Minibinder variants against GTP cyclohydrolase 1

Target, GTP cyclohydrolase 1: MLYFTKGYAENVHDLVNGAVFHEGHDELVILRDIDVFSLCEHYMVPFTGKVHIGYIPDSRILGLSKMVHLVEMFSRRLQVQERLTKQVALAIYEALKPRGVAVVMESSHLCMVMRGVQKVGSTTTTSCMVGCMRSSANAREEFLALLNRR

Starting binder: GPLSENADEAAKGKTKGGFYMEVFRKKGNLYIFLLDPKKGKRKPKLWIEMTKEEARKVLEKYKEILEENKDDKEYRKFIKKVIKIIENFLKQ

Co-folded model of the target and the binder:
């Protein structure tokens, strides 16, 4: 399943290898407001927004800067927002072997602005829940509650 | 920008969405750059080295867009150049 476009699986391995910190905590880790900018293959126009990541580690954690680079690596492709969301979640799941991963992406597709609609604040939200984030409602609710606190 | 200098083939145009797009072939590779007109041209906001599979997707999509955009002569001209560049890339 983890075949990405040519070279990306190897790039994720290189990015994570040597940057993993072993930690005795198994509490939810949340990284919010990660910028995303990519090119939509359906419209050939950019989409931009924010990515929010939560995971429950099983000893391995990755720093914020490396998570940002991971998001950027997948964003430098011809994309669909739902696919980009899923690729980020699965890459984290495979690289860190956490108990669970949740990824939420909120993006605006710029073609709607160009067509004169001018819908300020119009966003599309996609999510991908893996592992205990998929199977446990309590884990999902904790993640979503923390995102909504702002 | 600097990477697109001395490209074998190149097309530049304004995209729907307010960014400039450069599509070019250089040394057997195909690239898309998205350039923010407000940020200057030193570094693209986004750049993609395209696979052949991605190139085929773009080719098909731009052919569809060309049929849907009959009135915008500048956009159509840009798209036609991009289609030609991609076709040449796929020939090997």
């Amino acid at each position: 399943m983890l075949y990405f476009t040519k070279g990306y699986a190897e790039n994720v391995h290189d990015l994570v290898n040597g940057a993993v910190f072993h930690e005795g905590h198994d509490e939810l880790v949340i990284l919010r407001d990660i910028d995303v900018f990519s090119l939509c293959e359906h419209y050939m126009v950019p989409f931009t927004g924010k990515v929010h990541i939560g995971y429950i580690p099983d000893s391995r954690i990755l720093g914020l800067s490396k998570m940002v680079h991971l998001v950027e690596m997948f964003s430098r492709r011809l994309q669909v927002q739902e696919r980009l969301t899923k690729q980020v979640a699965l890459a984290i799941y495979e690289a860190l072997k956490p108990r669970g991963v949740a990824v939420v992406m909120e993006s605006s597709h710029l073609c709607m602005v160009m067509r004169g609609v001018q819908k300020v604040g119009s966003t599309t939200t996609t999510s991908c829940m893996v592992g205990c984030m998929r199977s446990s409602a309590n884990a999902r609710e904790e993640f979503l509650a923390l995102l909504n606190r702002r | 920008g600097p990477l697109s200098e001395n490209a074998d083939e190149a097309a530049k145009g304004k995209t729907k969405g307010g960014f400039y797009m450069e599509v070019f072939r250089k040394k057997g590779n195909l690239y898309i750059f998205l350039l923010d007109p407000k940020k200057g041209k030193r570094k693209p906001k986004l750049w993609i080295e395209m696979t052949k599979e991605e190139a085929r997707k773009v080719l098909e999509k731009y052919k569809e867009i060309l049929e849907e955009n009959k009135d915008d002569k500048e956009y159509r001209k840009f798209i036609k150049k991009v289609i030609k560049i991609i076709e040449n890339f796929l020939k090997q």

All complexes described here were modeled, and the binding outcomes are predictions drawn from those models, not measurements.

1. F19Y and E49L were applied together to the starting design. Binder Phe19, in strand 2, had packed against target Phe37, Pro46 and Leu110, while Glu49, in strand 4, had a backbone hydrogen bond to target Arg77. Computed binding went down sharply. The variant could not be placed reliably on the target, so neither edit could be singled out.

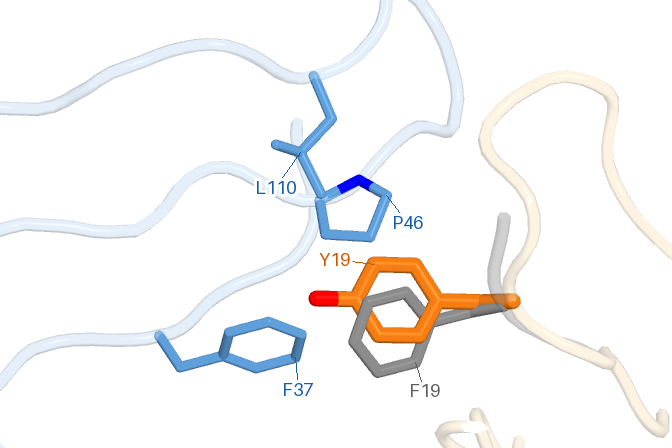
F19Y overlaid on the earlier pose beside target Phe37, Pro46 and Leu110, with the old side chain gray, the new one orange and target residues blue. These views use one predicted model apiece and draw its polar contacts as dashes; the text counts only contacts that most of the models share.

2. L46A and K61S shortened two binder side chains. Leu46, in strand 4, had touched target Phe37, Ser38, Leu39 and Arg76; Lys61, in helix 1, had rested against target His42 and hydrogen-bonded to its backbone. The pair was expected to hurt badly. No trustworthy pose emerged, perhaps because one or both replacements were too short to reach the target.

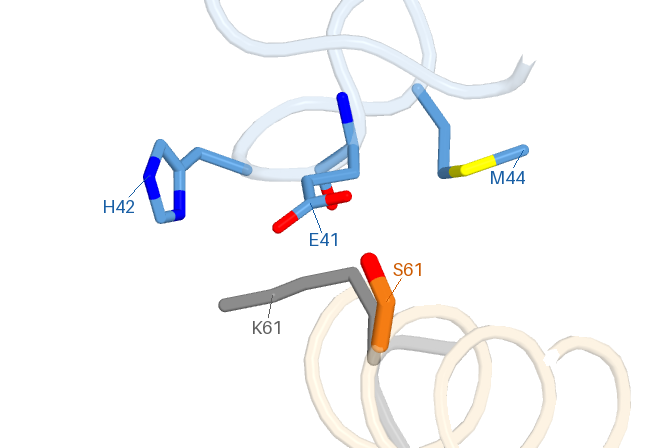
K61S overlaid on the earlier pose, with target Glu41, His42 and Met44.

3. W47L replaced a strand 4 tryptophan that only grazed target Arg76. This variant was superior by the score and became the running best. Leu47 made equally little contact, but binder Leu34 gained target Phe37 and binder Ile65 gained target Met44, while binder Glu54 lost its hydrogen bond to the backbone of target Leu78. Binder Lys57 also moved away from the like-charged target Arg83. Any benefit was probably indirect, with the smaller side chain letting the binder settle differently.

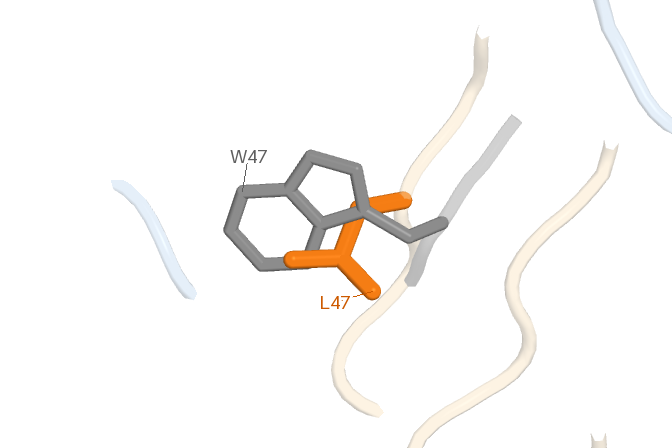
W47L, with no target residue near enough to draw.

4. F19I was made on the new running best, where binder Phe19 lay against target Phe37, Pro46, Thr48 and Leu110. Computed binding went down. Ile19 kept these partners except Thr48, and binder Ile65 lost target Met44. A flat aromatic ring may cover this largely nonpolar patch better than a shorter, branched chain.

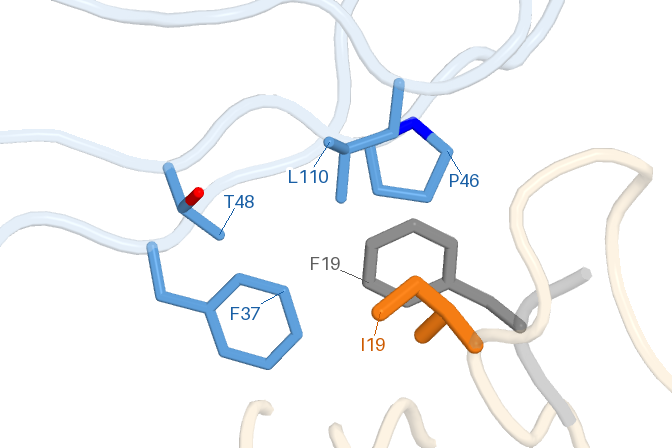
F19I with target Phe37, Pro46, Thr48 and Leu110.

5. Y62F removed the hydroxyl from binder Tyr62, a helix 1 residue packed against target Met44. The result was far inferior by the score. Phe62 still met Met44, but binder Thr15 moved from target Pro46 to Val113, binder Phe19 lost target Thr48, and binder Leu34 lost target Phe37. The hydroxyl had no identified bond to the target, so its apparent importance was unexplained.

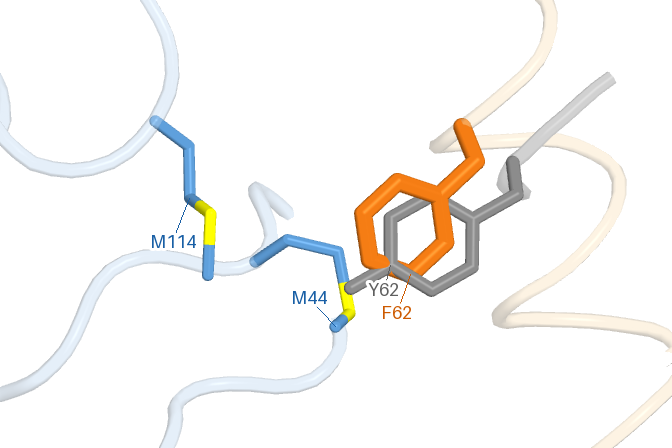
Y62F with target Met44 and Met114.

6. K16E reversed the charge of a binder loop residue that leaned on target Met114. The edit was expected to hurt. The pose shifted, leaving Glu16 just brushing target Val113; binder Tyr75 reached target Arg115, and binder Ile65 left target Met44. The new negative charge may have disturbed the fit, though the contacts did not establish this.

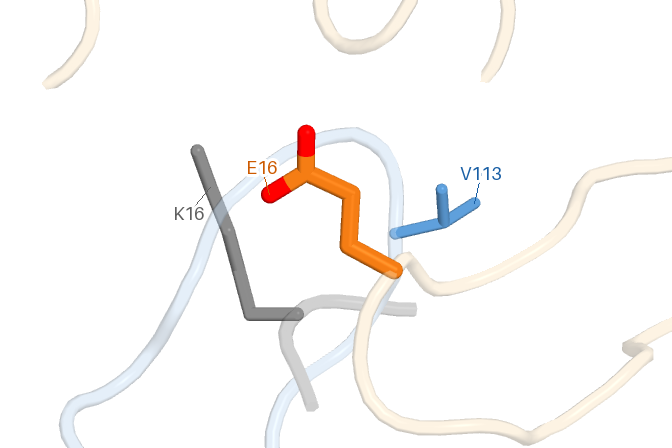
K16E near target Val113, with the old binder overlaid on the new pose.

7. L46I swapped binder Leu46, then touching target Phe37, Ser38 and Arg76, for its isomer. Computed binding fell steeply. In a shifted pose, Ile46 traded Arg76 for target Pro46, and binder Glu54 lost its salt bridge to target Arg77. New contacts with target Phe4 and Gly7 did not compensate. Isoleucine branches closer to the backbone, suggesting that this site needed leucine's shape as well as its hydrophobicity.

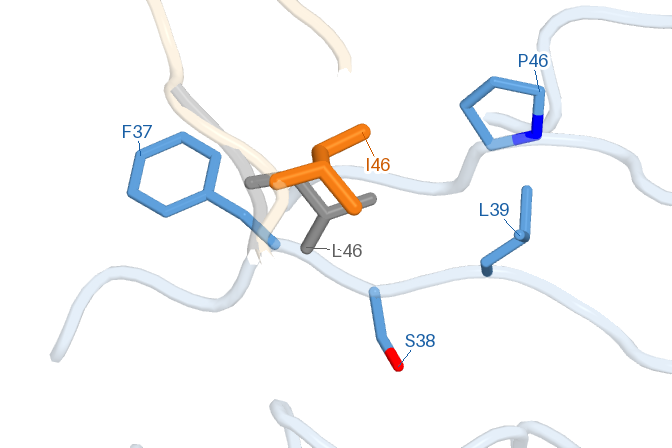
L46I with target Phe37, Ser38, Leu39 and Pro46, the old binder overlaid on the new pose.

8. T15I made a strand 1 residue beside target Pro46 more hydrophobic. Computed binding stayed about level, and the edit was not kept. Ile15 still touched Pro46, while binder Phe19, Leu34 and Ile65 lost target Leu110, Phe37 and Met44, respectively. Either branched side chain seemed adequate here.

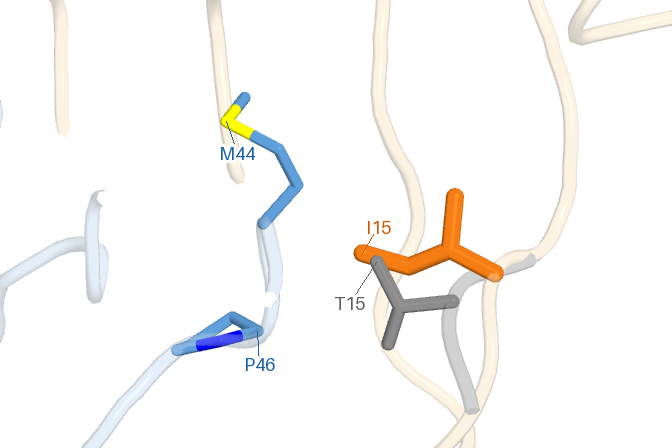
T15I with target Met44 and Pro46.

9. F19Y was now tried alone, adding a hydroxyl to the binder ring that contacted target Phe37, Pro46, Thr48 and Leu110. It proved inferior to the running best by the score. Tyr19 held only Phe37 and Pro46, and binder Thr15 lost target Pro46. Taken with F19I, this suggested that the patch preferred an aromatic ring without a polar tip.

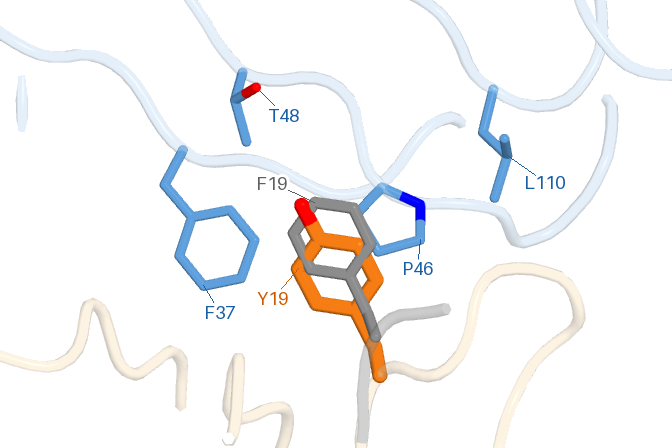
F19Y with target Phe37, Pro46, Thr48 and Leu110.

10. G17E and M50A changed two binder loop residues, neither in steady contact with the target. Together they were expected to help, and both joined W47L in the running best. Glu17 packed against target Val45, while Ala50 only skimmed target Arg77. Binder Glu54 regained its hydrogen bond to the backbone of target Leu78, although binder Lys57 again neared target Arg83, and binder Phe19 and Ile65 lost target Leu110 and Met44, respectively. The added packing or restored bond may have contributed, but the two edits were never separated.

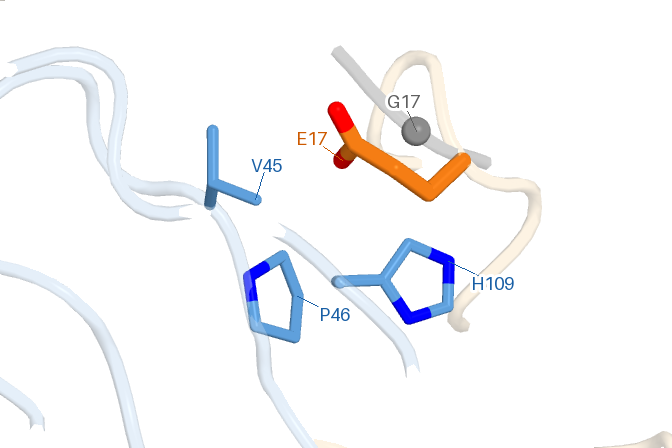
G17E with target Val45, Pro46 and His109.

11. L35Y and Y62W introduced larger side chains. Binder Leu35, in strand 3, had no lasting target contact, and Tyr62 sat against target Met44. Computed binding went down a long way. Trp62 retained Met44 and Tyr35 scarcely reached target Phe37, but binder Leu34 lost Phe37 and binder Glu54 lost its hydrogen bond to target Leu78. As with Y62F, touching Met44 was not sufficient, though either edit could have caused this drop.

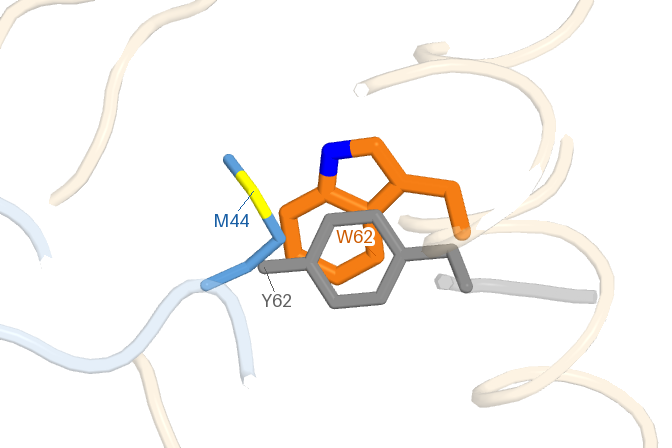
Y62W with target Met44.

12. I48M altered a strand 4 residue nestled against target Leu39, Arg76 and Arg77. By the score, the variant was inferior. Met48 kept both arginines but exchanged Leu39 for target Leu78, which binder Lys57 also reached. The compact, branched isoleucine probably fitted against Leu39 better than flexible methionine did.

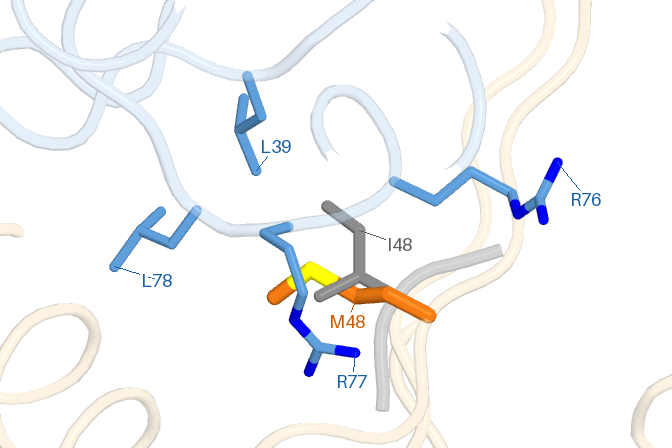
I48M with target Leu39, Arg76, Arg77 and Leu78.

13. L34Q and E49V came together. Binder Leu34, in strand 3, had packed against target Phe37 and Leu39, and Glu49 had its backbone hydrogen bond to target Arg77. The combination was expected to hurt severely. Val49 preserved that bond, whereas Gln34 left both hydrophobic partners for target Pro46. A polar amide on a nonpolar surface was a plausible cause, but losing the glutamate near the target's arginines could also have mattered.

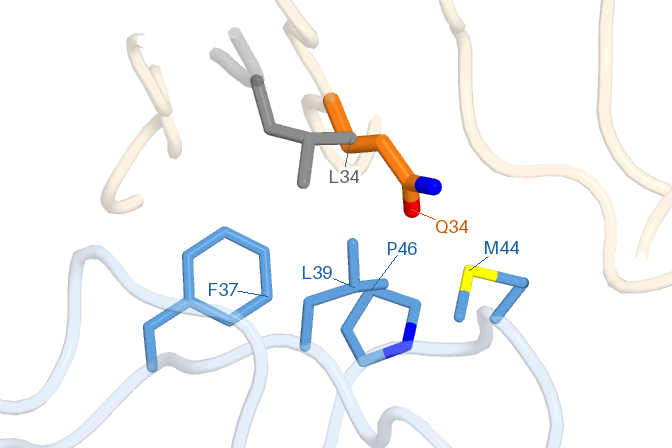
L34Q with target Phe37, Leu39, Met44 and Pro46.

14. K16P put proline in a binder loop, at a position that by now had no steady target contact. The edit was expected to make little difference and was set aside. Pro16 also stayed clear of the target, and binder Lys61 picked up target Tyr43. Lysine thus appeared dispensable in this background, even though glutamate had fared worse earlier.

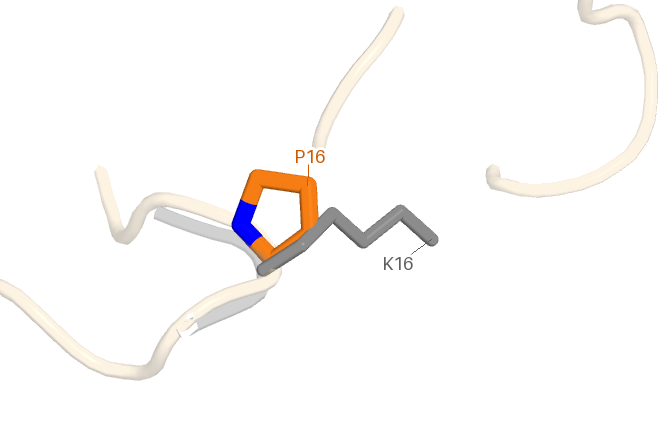
K16P, with no target residue close enough to show.

15. L3P changed a loop residue near the binder's N terminus that made no consistent target contact. The variant was neither superior nor inferior by the score, and the running best stood. Pro3 formed no steady contact either, as expected for a position outside the interface.

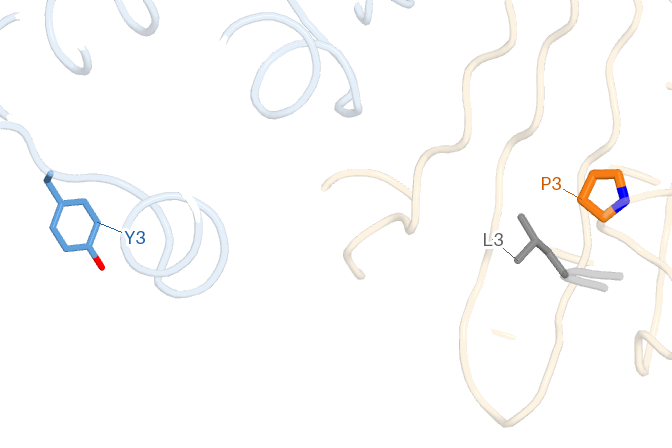
L3P with target Tyr3.

16. E68R reversed a charge in binder helix 1, where Glu68 had no stable partner on the target. Computed binding was essentially unchanged, so the edit was not adopted. Arg68 found no partner either, which probably explained why the charge mattered so little.

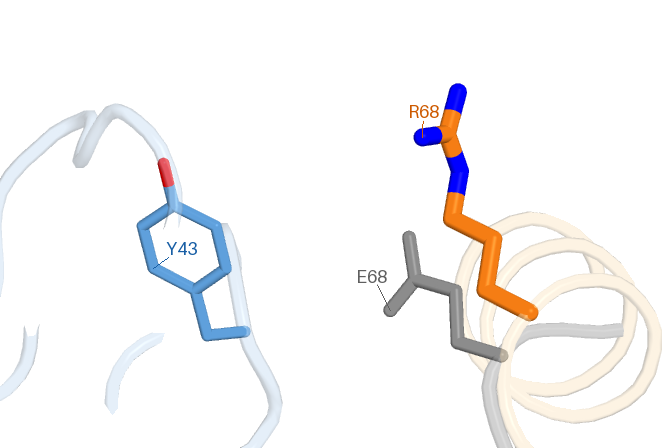
E68R with target Tyr43.

The best design overall carried G17E, W47L and M50A. It was superior to the start by the score, and its interface was predicted with confidence.

Final binder: GPLSENADEAAKGKTKEGFYMEVFRKKGNLYIFLLDPKKGKRKPKLLIEATKEEARKVLEKYKEILEENKDDKEYRKFIKKVIKIIENFLKQ

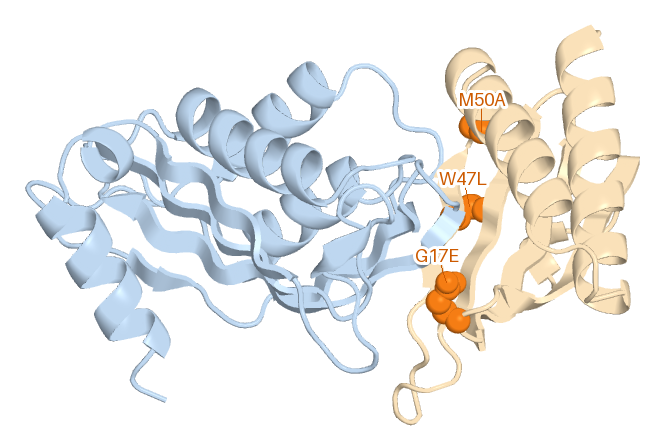
The final complex, with the target pale blue, the binder pale orange and side chains that differ from the start as orange spheres.

The predictions favored closely fitted hydrophobic side chains over target Phe37, Leu39 and Pro46. On the binder, that meant phenylalanine at 19, leucine at 46, isoleucine at 48 and probably leucine at 34. Target Met44 was covered by binder Val58, Lys61 and Tyr62, with tyrosine preferred to phenylalanine. Around this packing, binder Glu54 and Lys57 formed salt bridges with target Arg77 and Glu41, respectively, and hydrogen bonds linked binder Glu49 to target Arg77 and Glu54 to target Leu78. These polar contacts were not tested in isolation.

The predicted gains came from the binder's margins: leucine in place of tryptophan at 47, and Glu17 together with Ala50. Binder positions 3, 15 and 68 tolerated the edits tried, and 16 accepted proline. The predictions argued against glutamate at 16, against polar groups on the hydrophobic patch, and against even conservative swaps at 19, 46, 48 and 62.